The target is a chalcone isomerase domain-containing protein from Pseudoalteromonas.

Target sequence: MLGRLLLCLTLATNVAYASVAQKLIPSAKPVGDSPTLTYLFWDIYQATLYAPDGEFDTASPFILKLHYLRDLNGEEIAKRSIEEMKKQGFKDEVQLSAWFRQMRTIFPNVTNGTELYGLRTEQGSSRFYRGATLIGEVDDPQFTKHFFAIWLSENTSEPAMRKALLNEN

Starting nanobody (VHH) sequence: QVQLQESGGGLVQAGGSLRLSCAASAAGVRIDLMGWYRQAPGKERAAAAAAETRDTTIAADSVKGRFTISRDNAKNTVYLQMNSLKPEDTAVYYCAAGLNPESFDEYWGQGTQVTVSS

This is the structural model for those sequences.
């Protein structure tokens, strides 16, 4: 009886279940904090950066998780992503137009509680997931560089968010 | 385009009251949120209170119970009633307007000084 109780407690307390991040990168751990993007008084999403063993490297796989706190239109999310790339200094309007069309096809409408995951793959592509479900991929290393730069570049529009994501507070 | 016109700032003794107004002129543009930020000397601009078109209001913890925000959607005007004013409420008060949560377009007034003397 005592050995079964210890086994049951061990099974109940030590049963690990993989997060979506761990399903995508088995050793994934948060790199830093989970800051909230707030625009005026609107809380938009909480962001978390995951990397292998929690050690971020732009040349290795990583995951950006966005936990949305408000309903947003997917086409407007894509449009906003393009505007942020332009603010970072990317000027090629033909390429931006092509990337907008890809993102508009991939990005769903979101509601409060929707979780979207952006995976930078080993090959430098961007895969997008709604929860655990693959919803699209942009197989273009230039897209991947400039898309994730929205949060992770030193020129981000949200420097406090970047510092929190990267554990540089 | 949205233009914001603030009024009602000034000098007041501690414990006193002021009422700020901000009117938006917005030709053909719906404004989902209007609110007030404040910037004390040497500090970053911080949220004070906001009202959305659906009668949802938000107030910062530091002003809860003392400041009341109200909004007249027909006039695109927001009011901030500031009661029991304290010297730490001394700041430039900025009206801000957000069209909707997706656009990230924000509009700001020129600011109005509120000074609370002890």
């Amino acid at each position: 009886m005592l050995g079964r109780l210890l086994l049951c407690l061990t099974l109940a307390t030590n049963v690990a279940y993989a997060s979506v991040a761990q399903k995508l990168i088995p050793s994934a751990k948060p790199v830093g904090d989970s800051p909230t993007l707030t625009y005026l008084f609107w809380d938009i999403y909480q962001a978390t950066l995951y990397a292998p063993d929690g050690e971020f490297d732009t040349a290795s796989p990583f995951i950006l998780k966005l936990h949305y706190l408000r309903d947003l239109n997917g086409e407007e999310i894509a449009k906003r992503s393009i505007e942020e790339m332009k603010k970072q200094g990317f000027k090629d309007e033909v390429q931006l137009s092509a990337w907008f069309r890809q993102m508009r096809t991939i990005f769903p409408n979101v509601t409060n509680g929707t979780e979207l995951y952006g995976l930078r793959t080993e090959q430098g592509s961007s895969r997008f997931y709604r929860g655990a479900t693959l919803i699209g991929e942009v197989d273009d290393p230039q897209f991947t560089k400039h898309f994730f730069a929205i949060w992770l570049s030193e020129n981000t529009s949200e420097p406090a968010m970047r510092k929190a994501l990267l554990n540089e507070n | 385009q949205v233009q914001l016109q603030e009024s009602g700032g000034g000098l007041v003794q501690a414990g006193g009251s002021l009422r700020l107004s901000c009117a938006a002129s917005a030709a053909g543009v719906r404004i989902d949120l209007m609110g007030w930020y404040r910037q004390a000397p040497g500090k970053e601009r911080a949220a004070a209170a906001a009202a959305e078109t659906r009668d949802t209001t938000i107030a910062a913890d530091s002003v809860k119970g003392r400041f009341t925000i109200s909004r007249d959607n027909a006039k695109n005007t927001v009011y901030l009633q500031m009661n029991s004013l304290k010297p730490e409420d001394t700041a430039v008060y900025y009206c801000a307007a957000g069209l909707n949560p997706e656009s990230f377009d924000e509009y700001w007034g020129q600011g109005t000084q509120v000074t609370v003397s002890s």

All structures and binding outcomes described here are computational predictions, and none has been measured experimentally.

## Variant 1: P101D + F104N

P101D + F104N, both in CDR3, is predicted to impair binding relative to the starting design. Originally, binder P101 rests against target W42 and R70, while binder F104 contacts target L37, Y39, I44 and R80 and forms a backbone hydrogen bond to Y39. The variant cannot be placed reliably. Polar side chains probably suit this largely nonpolar surface poorly, though the two effects cannot be separated.

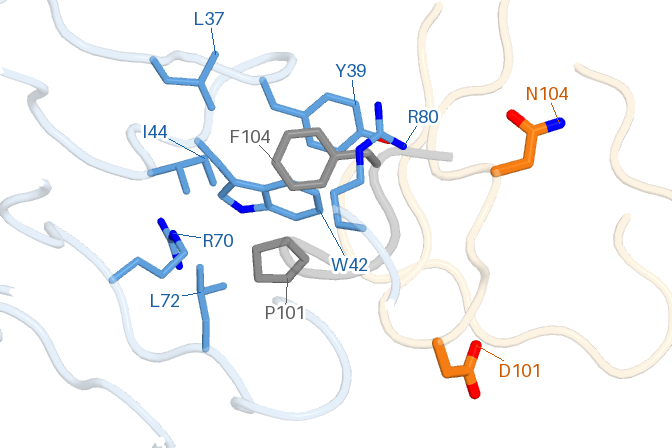
P101D + F104N laid onto the earlier pose, with old side chains in gray, new ones in orange and target L37, Y39, W42, I44, R70, L72 and R80 in blue. Here and below, any dashes link polar atoms that lie close in one sampled model; the text goes by what most predictions agree on, which may be fewer bonds.

## Variant 2: E52D + F104Y

Combining E52D in CDR2 with F104Y is also predicted to impair binding. Binder E52 forms a salt bridge with target R70 and both touches and hydrogen-bonds to target W42. Aspartate shortens that reach, while tyrosine adds a hydroxyl to the ring at 104. Without a dependable pose, either mutation or their combination could be responsible.

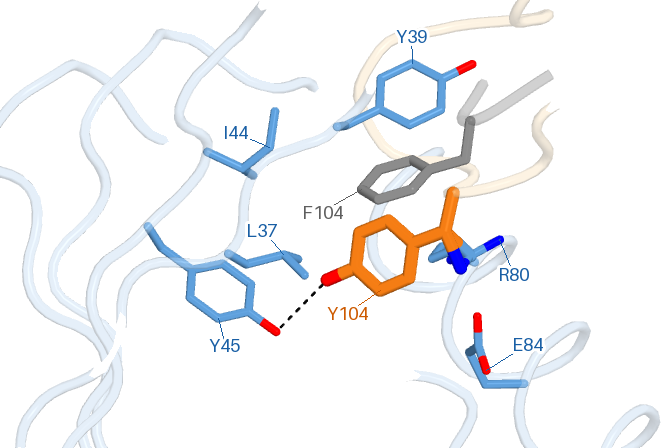
F104Y beside target L37, Y39, I44, Y45, R80 and E84.

## Variant 3: F104I

On its own, F104I is predicted to impair binding, and the complex becomes uncertain. Isoleucine is still hydrophobic, which suggests that the patch formed by target L37, Y39, I44 and R80 needs the reach or flat face of a ring.

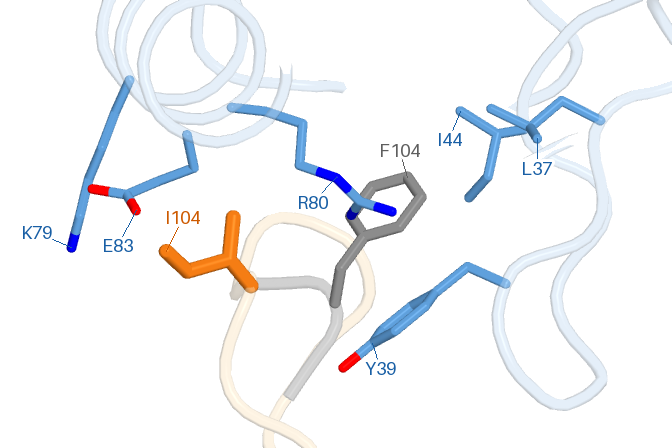
F104I among target L37, Y39, I44, K79, R80 and E83.

## Variant 4: D105G

The CDR3 mutation D105G leaves predicted binding about the same and is not kept. Binder D105 hydrogen-bonds through its backbone to target Y39, whereas glycine makes no consistent contact. The pose shifts: binder A47 gains target L40, and binder A50 and I58 gain target W42, while binder D32 loses W42 and binder L33 loses target L40 and F41. These changes may roughly cancel.

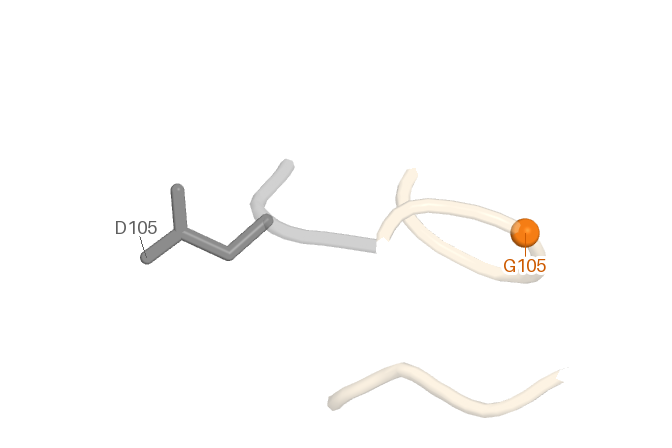
D105G, with the old binder laid onto the new pose and no target residue close enough to draw.

## Variant 5: F104Y

Predicted binding is essentially unchanged by F104Y alone, so the starting design remains the running best. The tyrosine retains target L37 and R80 but gives up the contacts with Y39 and I44. Alongside F104I, this suggests that an aromatic ring matters here. It also implicates E52D, alone or in combination, in the outcome of variant 2.

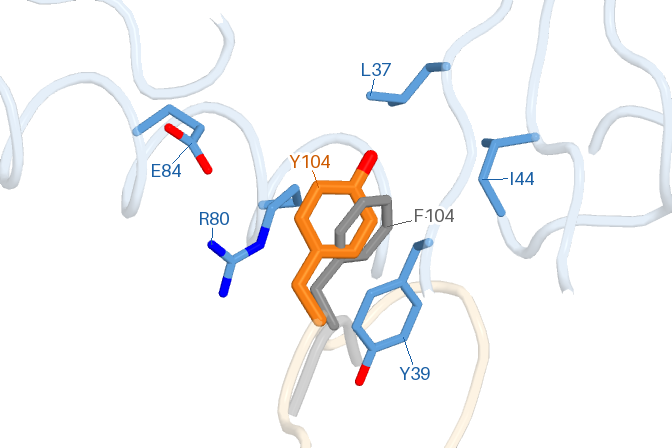
F104Y with target L37, Y39, I44, R80 and E84.

## Variant 6: G98A + P101R

The CDR3 pair G98A + P101R is predicted to impair binding. Binder G98 only grazes target Y39, L40 and W42, and binder P101 lies against target W42 and R70. No reliable pose emerges. The new arginine may be repelled by target R70, or alanine may restrict a loop shape that glycine allows.

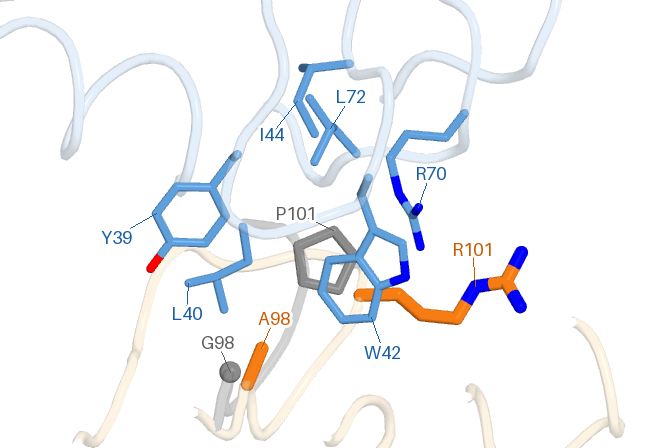
G98A + P101R near target Y39, L40, W42, I44, R70 and L72.

## Variant 7: S103F

Introducing S103F into CDR3 is predicted to impair binding. The serine makes only marginal contact with target R80, and the variant has no well-defined placement. The contacts do not explain the result, although a large ring might disturb the loop.

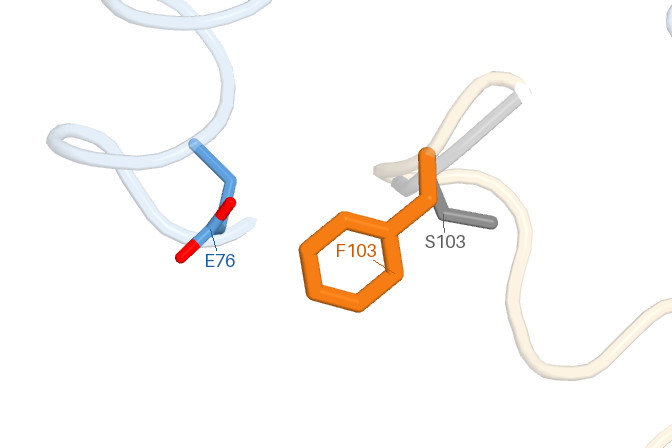
S103F shown with target E76.

## Variant 8: E52L + E106M

Together, E52L + E106M are predicted to impair binding. Leucine cannot reproduce the salt bridge to target R70 or the hydrogen bond to target W42 made by binder E52. Methionine removes the charge of binder E106, a CDR3 residue lying against target Y39 and L40. The lost salt bridge is a plausible cause, but the pose is uncertain and neither mutation is isolated.

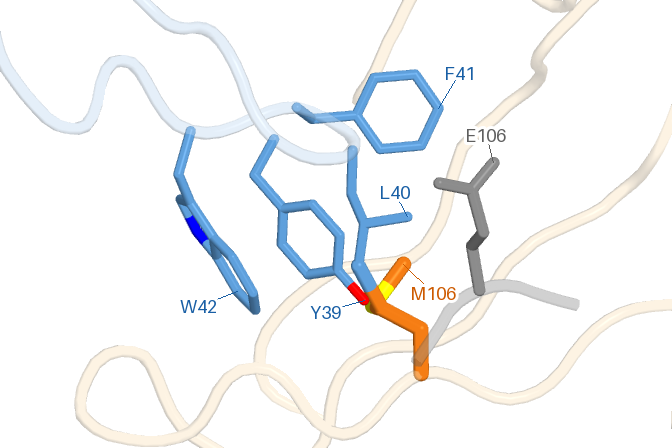
E106M next to target Y39, L40, F41 and W42.

## Variant 9: E102S

E102S, in CDR3, is predicted to improve binding and becomes the running best. The glutamate sits against target L72 and E76, bringing like charges together. Serine keeps contact with E76 and adds a hydrogen bond to the backbone of target N73. Reduced repulsion and the new bond may both contribute.

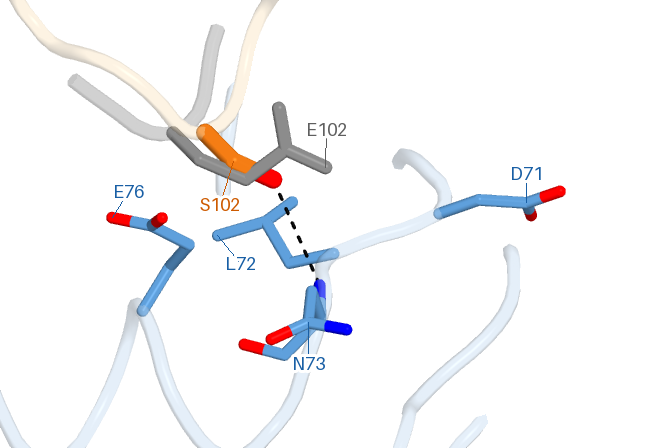
E102S beside target D71, L72, N73 and E76.

## Variant 10: D105W

Added to the E102S design, D105W is predicted to impair binding severely. The aspartate contributes a backbone hydrogen bond to target Y39, and the tryptophan variant cannot be positioned with confidence. Since glycine is tolerated in variant 4, excess bulk is a likelier cause than loss of charge.

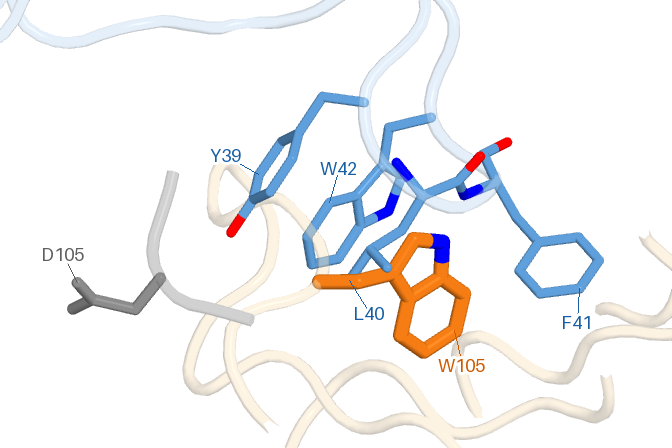
D105W laid onto the earlier pose, with target Y39, L40, F41 and W42.

## Variant 11: L33Y + A50L

A large impairment of binding is predicted for L33Y + A50L. Binder L33 in CDR1 touches target F41 and W42, and binder A50 in CDR2 also meets F41. Enlarging both side chains may crowd these target rings, although there is no trustworthy pose to confirm this.

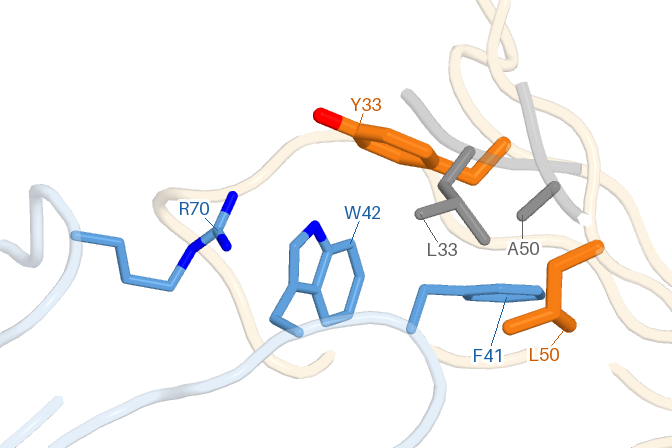
L33Y + A50L with target F41, W42 and R70.

## Variant 12: S102M + D105I

S102M + D105I is predicted to impair binding strongly, leaving the complex poorly defined. Methionine lacks the hydroxyl that links binder S102 to target N73. Isoleucine places a branched side chain where the binder backbone bonds to target Y39. Either could account for the loss.

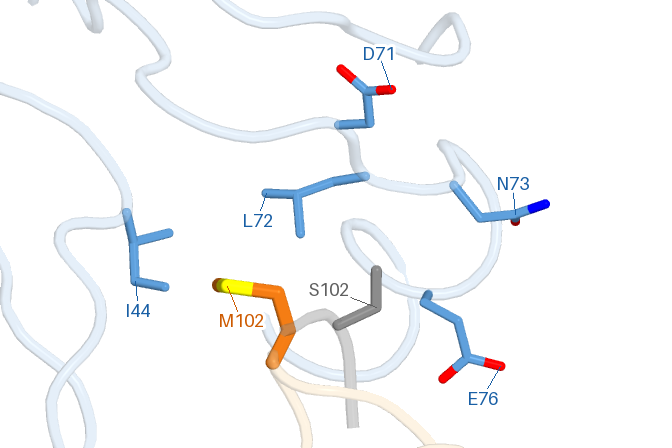
S102M near target I44, D71, L72, N73 and E76.

## Variant 13: P101Y

P101Y is predicted to improve binding and joins E102S in the running best. Whereas proline contacts target W42 and R70, tyrosine spans target Y39, I44, R70 and L72. Elsewhere, binder R54 gains a salt bridge with target E76, and binder T56 and I58 reach target W42.

In exchange, binder D32 loses target W42, binder S102 no longer rests on target E76, and binder F104 loses its backbone bond to target Y39. A broad, uncharged ring appears to suit this surface, consistent with the poorer predictions for the pairs containing P101D or P101R.

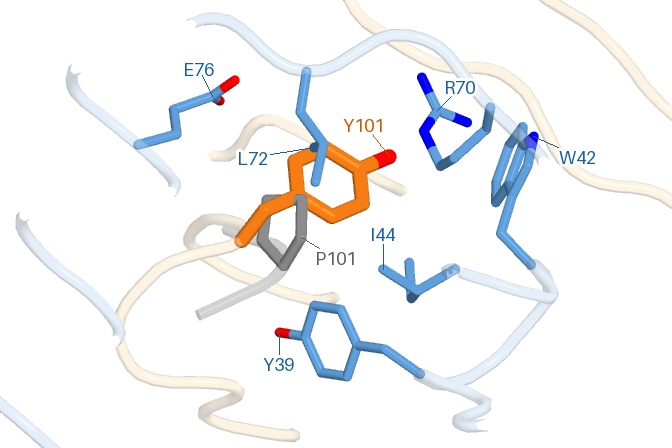
P101Y, with the old binder laid onto the new pose, among target Y39, W42, I44, R70, L72 and E76.

## Variant 14: L33I + I58F

Binding is predicted to improve with L33I + I58F, and both mutations are carried forward. Binder I33 keeps the leucine's contacts with target L40, F41 and W42 and adds Y39. In CDR2, binder F58 meets target F41 and W42, as the isoleucine does. Binder L99 loses a backbone hydrogen bond to target Y39. A closer fit around the target's aromatic loop may outweigh that loss, but neither mutation can be credited alone.

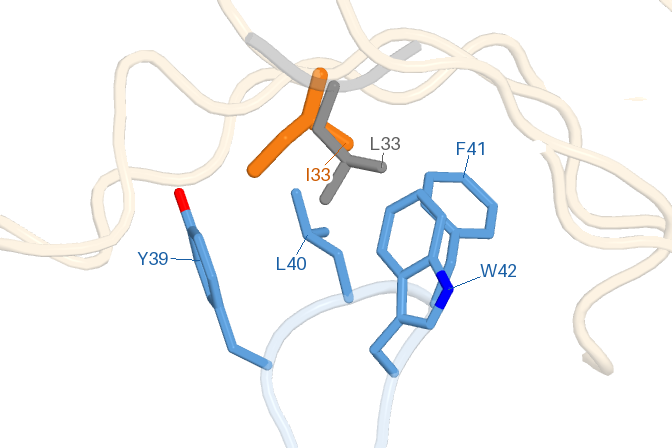
L33I against target Y39, L40, F41 and W42.

## Variant 15: F58S + D105T

The combination F58S + D105T is predicted to impair binding greatly. Serine loses the phenylalanine's contacts with target F41 and W42, while threonine preserves the backbone bond to target Y39. Binder Y101 trades target Y39 for W42, binder S102 trades target K79 for E76, and binder E106 gains target Y39. Uncovering the target's rings is the most evident explanation, although branching at 105 may also carry a cost.

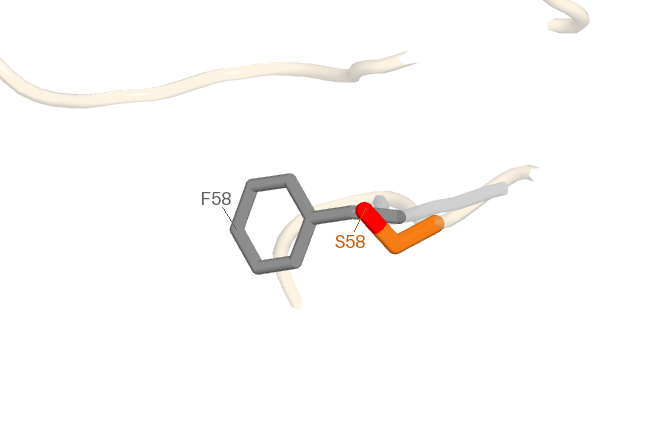
F58S, with the old binder laid onto the new pose and no target residue near enough to draw.

## Variant 16: E52D

As a single mutation, E52D is predicted to improve binding and is retained. Like glutamate, aspartate touches target W42 and forms a salt bridge with target R70. Binder Y101 gains contact with W42 as binder A50 loses it, and binder S102 gains a backbone hydrogen bond to target R80. The shorter acid may let its neighbors settle more favorably. The contrast with variant 2 suggests that its effect depends on the surrounding sequence.

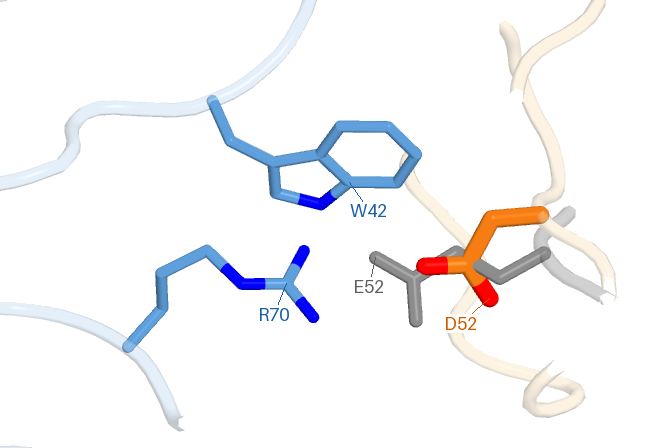
E52D beside target W42 and R70.

## Final design and target preferences

The overall best design carries L33I + E52D + I58F + P101Y + E102S. It is predicted to bind far better than the starting design, and its interface is modelled with confidence.

Final sequence: QVQLQESGGGLVQAGGSLRLSCAASAAGVRIDIMGWYRQAPGKERAAAAAADTRDTTFAADSVKGRFTISRDNAKNTVYLQMNSLKPEDTAVYYCAAGLNYSSFDEYWGQGTQVTVSS

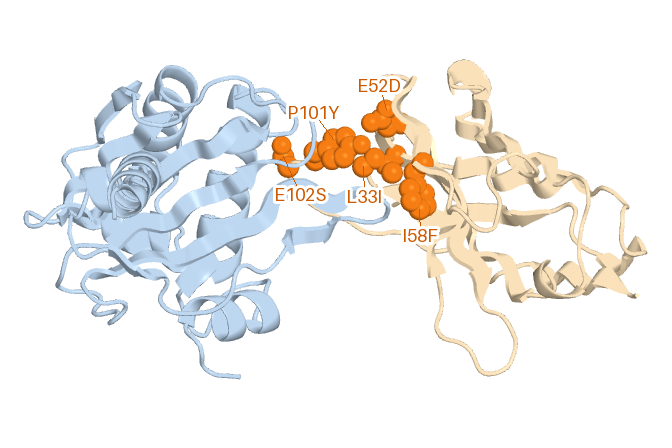
The final complex, with the target in pale blue, the binder in pale orange and side chains that differ from the start as orange spheres.

The predictions favor a binder that surrounds target Y39, L40, F41 and W42 with closely fitting hydrophobic side chains. Binder I33 and F58, introduced together, supply a branched aliphatic group and a ring, supported by binder Y37, A47, A50, T56 and A96. Hydrogen bonds join binder Y37 to the backbone of target L40, and the backbones of binder N100 and D105 to target Y39.

In CDR3, aromatic residues are favored at 101, against target Y39, W42, R70 and L72, and at 104, against target L37, Y39, I44 and R80. A small, neutral hydrogen-bonding residue suits binder position 102, near target E76. In CDR2, an acid at 52 pairs with target R70, preferably aspartate in the final context, and binder R54 pairs with target E76.

The predictions disfavor isoleucine in place of the binder's ring at 104 and bulky aromatics at 103 or 105. On the weaker evidence of paired mutations, they also argue against a charge at 101, removing the acid at 52, a small polar residue at 58, branching at 105, and enlarging 33 and 50 together.